# Designing a minibinder for an alpha/beta hydrolase fold-3 protein

The target is the alpha/beta hydrolase fold-3 domain-containing protein from an unclassified Pseudogymnoascus.

Target sequence, possibly a single domain: MDSPKYSKFDISAVTYKVVNGKDIKAYVLTPKNIPSGNHPIVVKFHGGFFVSGNSLYPDWYPQWSLDYCLLHSAIIVTGDYRLLPEAAGAEIYEDVSDVWDWIRNHLQPHLDSSKPGVQADFDKILLQGESAGGAISIVSALSQLKVVLTWVTHRLLRGRMKEKVVD

Starting binder sequence: SLIIVVINKGGSDEPDLVIELEKEGDRLRVIIVTPNGSRELDIDLRESSDEEVLSEIMQGIRAVLNS

All structures and outcomes are computed rather than measured, with each effect judged by comparing predicted interfaces.

## Mutant 1

Problem: How does the starting binder fare with N8Q, K9L, R29V and D50Q?

Solution: It ranks lower, so the start remains the parent sequence. Binder N8 originally forms backbone hydrogen bonds with target G129 and S131 and rests against E130. Longer glutamine might disturb this fit, but the mutant cannot be placed reliably, and no single change can be blamed.

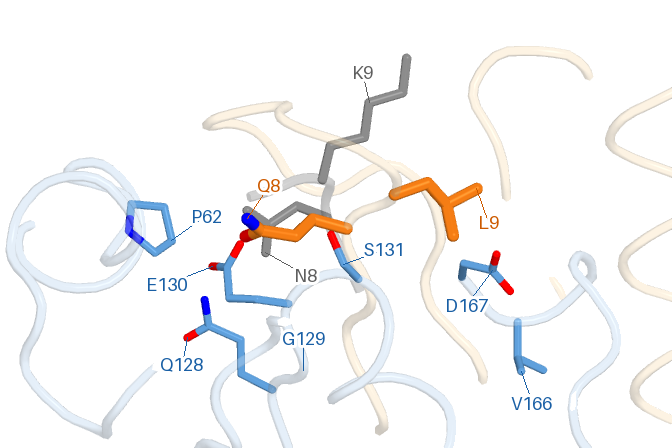
Binder N8Q and K9L laid onto the parent pose near target G129, E130 and S131, with old side chains gray, new ones orange and target residues blue. Throughout, dashed lines are the polar contacts of just the one model drawn; a bond that most other predictions lack is treated as absent in the text.

## Mutant 2

Problem: What do S1A, V5T, I7S and G10D do to the binder?

Solution: Predicted affinity falls sharply, and the changes are dropped. In the parent's first strand, V5 contacts target L127 and S137, while I7 meets target G134 and I138. Polar replacements probably suit this largely nonpolar surface poorly. Losing flexible binder G10, whose backbone bonds to target S131, could also matter, though the mutant's placement is uncertain.

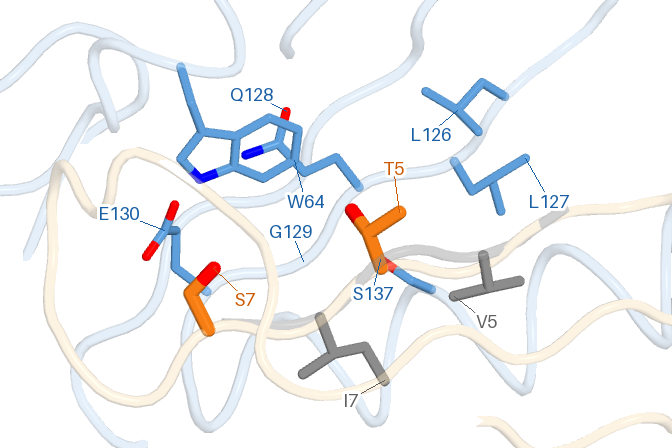
Binder V5T and I7S laid onto the parent pose near target L127 and S137.

## Mutant 3

Problem: What happens with binder D50Q alone?

Solution: The rank is about the same, and the parent sequence stays. Either residue, in the binder's helix, touches target V148 and hydrogen-bonds to the backbone of L149, so the negative charge appears dispensable.

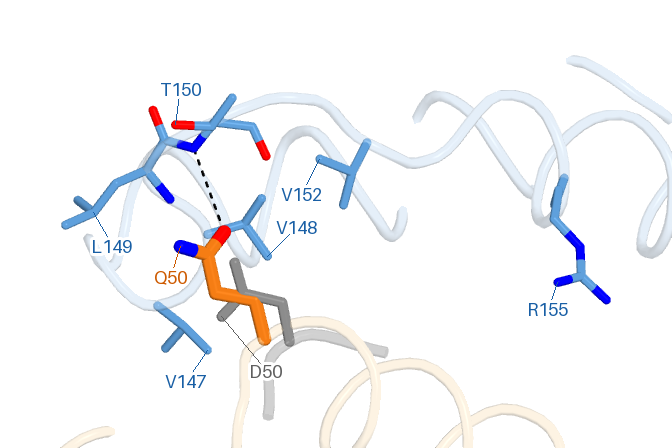
Binder D50Q beside target V148 and L149.

## Mutant 4

Problem: How do binder changes E14G and I57V affect the complex?

Solution: They are predicted to stabilize it, and both enter the parent sequence. Helix residue 57 loses a methyl group and its packing against target L142, now only grazing I138. Loop residue 14 brushes target W64 before and after.

Elsewhere, binder N8 gains contact with target W64 and a hydrogen bond to Q128. The binder's S12 backbone bonds to target W64, while its G10 releases target S131. Glycine's flexibility may let the loop settle differently, but neither change is tested alone.

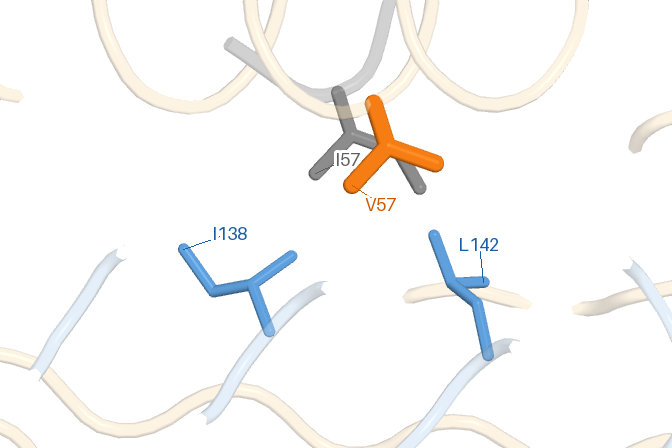
Binder I57V beside target I138 and L142.

## Mutant 5

Problem: Where does a binder carrying I3L, I4F and M58K rank?

Solution: Lower than the parent sequence, which is retained. Before the changes, binder I3 lies against target A141, Q144 and L145, binder I4 against target L126, and binder M58 against target I138. Reshaping the strand's side chains or bringing a charge near nonpolar surface could each hurt. Without a dependable pose, both remain guesses.

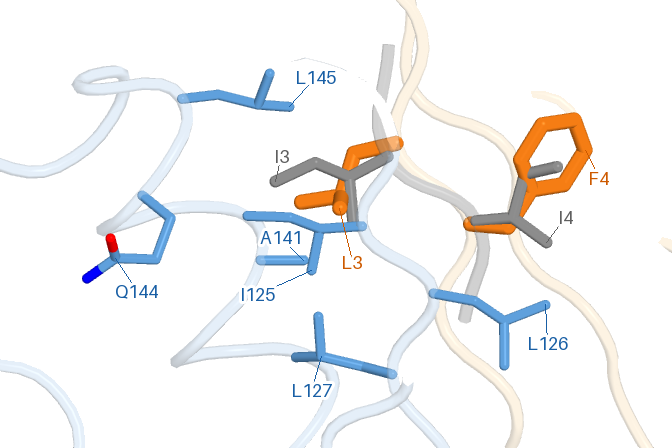
Binder I3L and I4F laid onto the parent pose near target L126, A141 and L145.

## Mutant 6

Problem: What follows from pairing D13P with D50Q in the binder?

Solution: Predicted affinity holds about level, and neither is kept. Loop position 13 only skims target W64 as either residue. Binder Q50 adds packing against target L149, while binder K23 loses its bond to the target's K146 backbone, perhaps an even trade.

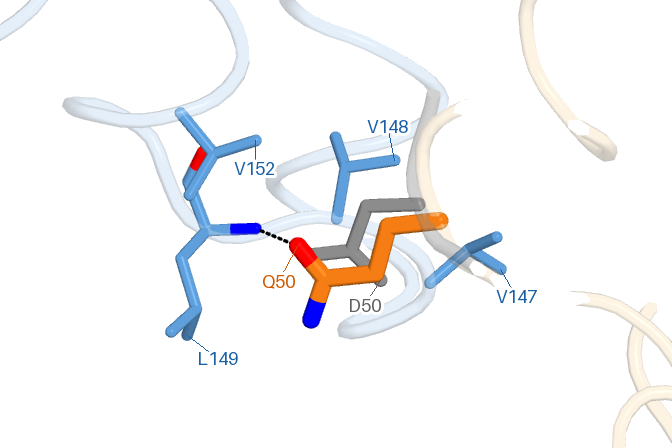
Binder D50Q near target V147, V148 and L149.

## Mutant 7

Problem: How does the binder respond to L2A, K9E and L28N?

Solution: It is predicted to bind more weakly and is set aside. The pose shifts, with binder A2 forming a backbone bond to target L149 and binder E9 meeting target S131. However, binder position 28 loses its hydrophobic contact with target V147, and hydrogen bonds to target S131, W64 and K146 disappear. These losses plausibly outweigh the gains.

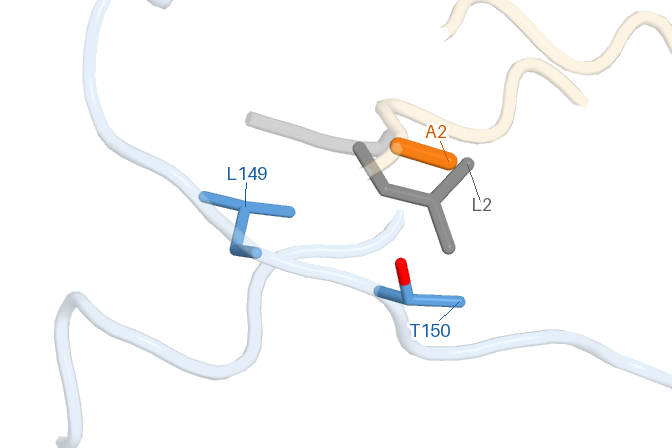
Binder L2A near target L149 and T150, with the old binder laid onto the new pose.

## Mutant 8

Problem: What is the combined effect of binder K9L, L21F, K23R and D50Q?

Solution: Predicted affinity rises, and all four are carried forward. On the binder's second strand, L21 scarcely reaches target A141, L142 and L145, whereas the larger F21 ring packs against them. Binder R23 preserves the bonds to the target backbone at L145 and K146, binder Q50 adds packing with target L149, and binder L9 stays peripheral. Filling the hydrophobic patch is a likely explanation, although the ring's contribution is not isolated.

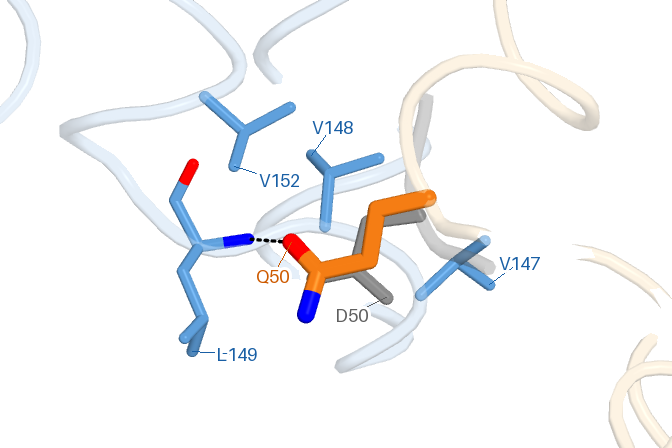
Binder D50Q alongside target V148, L149 and V152.

## Mutant 9

Problem: What does M58Q do in the binder's helix?

Solution: This mutant is superior by the score and becomes the parent sequence. Methionine contacts target I138 and R160, while glutamine lies against target L157. The gain belongs to this one change. A neutral polar side chain may suit the site better, but no new hydrogen bond appears to explain it.

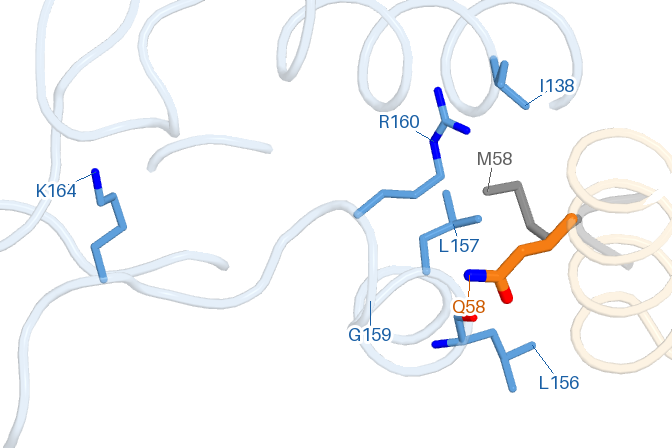
Binder M58Q among target I138, L157 and R160.

## Mutant 10

Problem: What if G14E, Q50D and V57I restore three of the binder's starting residues?

Solution: The mutant ranks far lower and is discarded. Binder D50 lacks glutamine's hydrogen bond to target T150, and binder N8 loses its bond to target E130. Binder I57 regains target L142, so recovering a contact need not improve a design. Since exchanging residue 50 made little difference earlier, the result suggests that binder G14, V57 or both matter, though Q50 may now contribute too.

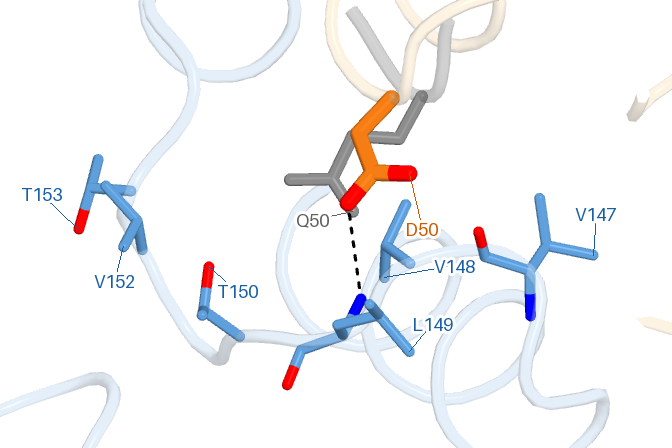
Binder Q50D beside target V148, L149 and T150.

## Mutant 11

Problem: How do binder S1T, F21V, E51M and E52A affect the complex?

Solution: They are predicted to destabilize it greatly, so the parent sequence stands. Binder V21 still reaches target L145 but loses A141 and L142, and new packing between binder T1 and target L145 does not compensate. Binder positions 51 and 52 have little or no target contact either way, making the missing ring the leading suspect.

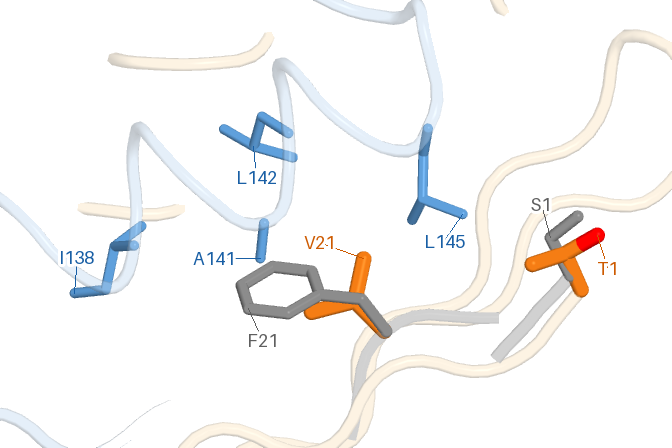
Binder F21V and S1T with target A141, L142 and L145.

## Mutant 12

Problem: What comes of L2R, V6A and G11P in the binder?

Solution: The mutant is predicted to bind more tightly and replaces the parent sequence. Binder A6 keeps the backbone bonds to target L127 and G129, while its packing moves from target Q128 to W64. Binder N8 swaps a hydrogen bond with target E130 for one with W64.

Binder R2 only grazes target L145, and binder P11 makes no lasting contact. The smaller alanine may accommodate the target's tryptophan, or proline may stiffen the loop, but these effects cannot be separated.

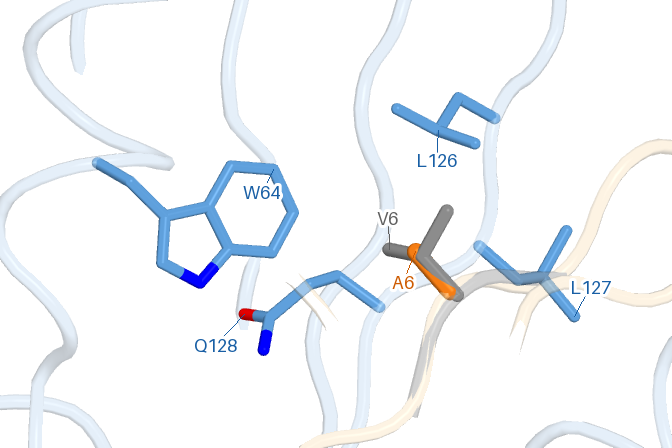
Binder V6A beside target W64, L127 and Q128.

## Mutant 13

Problem: Does E20D, on the binder's second strand, alter the rank?

Solution: Hardly at all, and it is not adopted. The pose shifts, but neither acidic side chain engages the target consistently, which may explain why shortening it is tolerated.

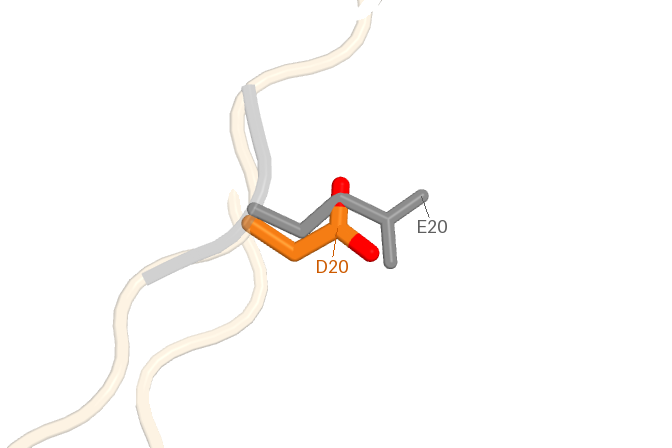
Binder E20D, with no target residue near enough to draw.

## Mutant 14

Problem: How does E51D, in the binder's helix, compare?

Solution: It is roughly equal by the score, leaving the parent sequence in place. Glutamate brushes target H154, whereas the shorter aspartate rests against T153, to which binder Q50 also gains a hydrogen bond. The charge is preserved, and the added contacts bring no clear benefit.

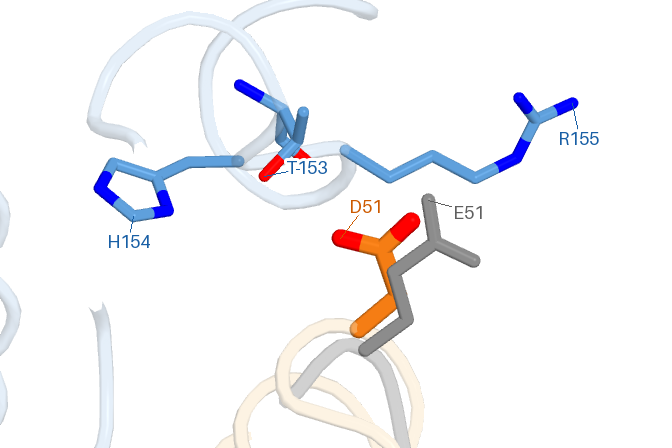
Binder E51D near target T153, H154 and R155.

## Mutant 15

Problem: What about E51R at the same binder position?

Solution: Predicted affinity falls, so glutamate stays. Arginine makes only glancing contact with target L156. Binder L54 gains target T153, while binder R23 loses packing against target L145. A positive charge may be unwelcome near target H154 and R155, consistent with aspartate being tolerated, but the contacts do not establish repulsion.

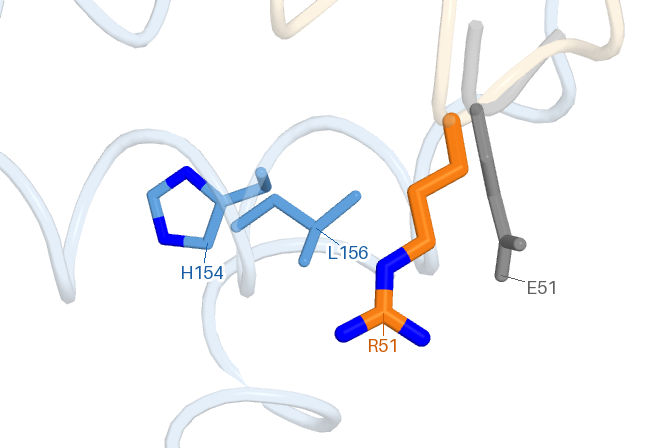
Binder E51R near target H154 and L156.

## Mutant 16

Problem: What results from binder I3F and D13M?

Solution: Predicted binding is essentially unchanged, and neither is kept. In a shifted pose, binder F3 retains target A141, Q144 and L145 and adds L127, while binder M13 only skims target W64. Isoleucine apparently covers this patch well enough already.

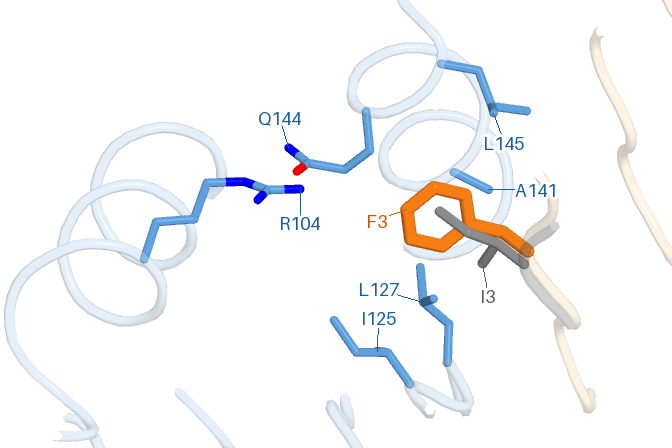
Binder I3F among target L127, A141, Q144 and L145.

## The final design and what the target favors

Mutant 12 is the overall best and ranks far higher than the start. It carries L2R, V6A, K9L, G11P, E14G, L21F, K23R, D50Q, I57V and M58Q.

Final binder sequence: SRIIVAINLGPSDGPDLVIEFEREGDRLRVIIVTPNGSRELDIDLRESSQEEVLSEVQQGIRAVLNS

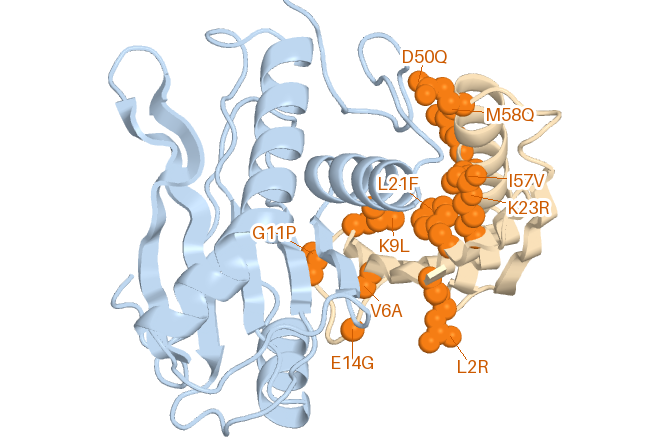
The final complex, with the target pale blue, the binder pale orange and side chains that differ from the start as orange spheres.

The predictions favor a first strand whose backbone, at binder I4, A6 and N8, pairs with target L127, G129 and S131. Nonpolar binder I3, V5 and I7 cover the target helix from G134 to L145, joined by I19 and a large ring at binder position 21. Small A6, hydrogen-bonding N8 and P15 of the binder meet target W64.

Along the target's following loop, the predictions favor hydrophobic binder L28, L45, V53 and L54 around target V147 and V148, with polar binder R23 and Q50 bonding to the target backbone. They also prefer glutamine over methionine at binder position 58, and G14 with V57 as a pair.

The clearest single change to avoid is arginine at binder position 51, where either acid serves. Evidence from combined changes also argues against polar residues at binder positions 5, 7 and 28, and against a small side chain at 21.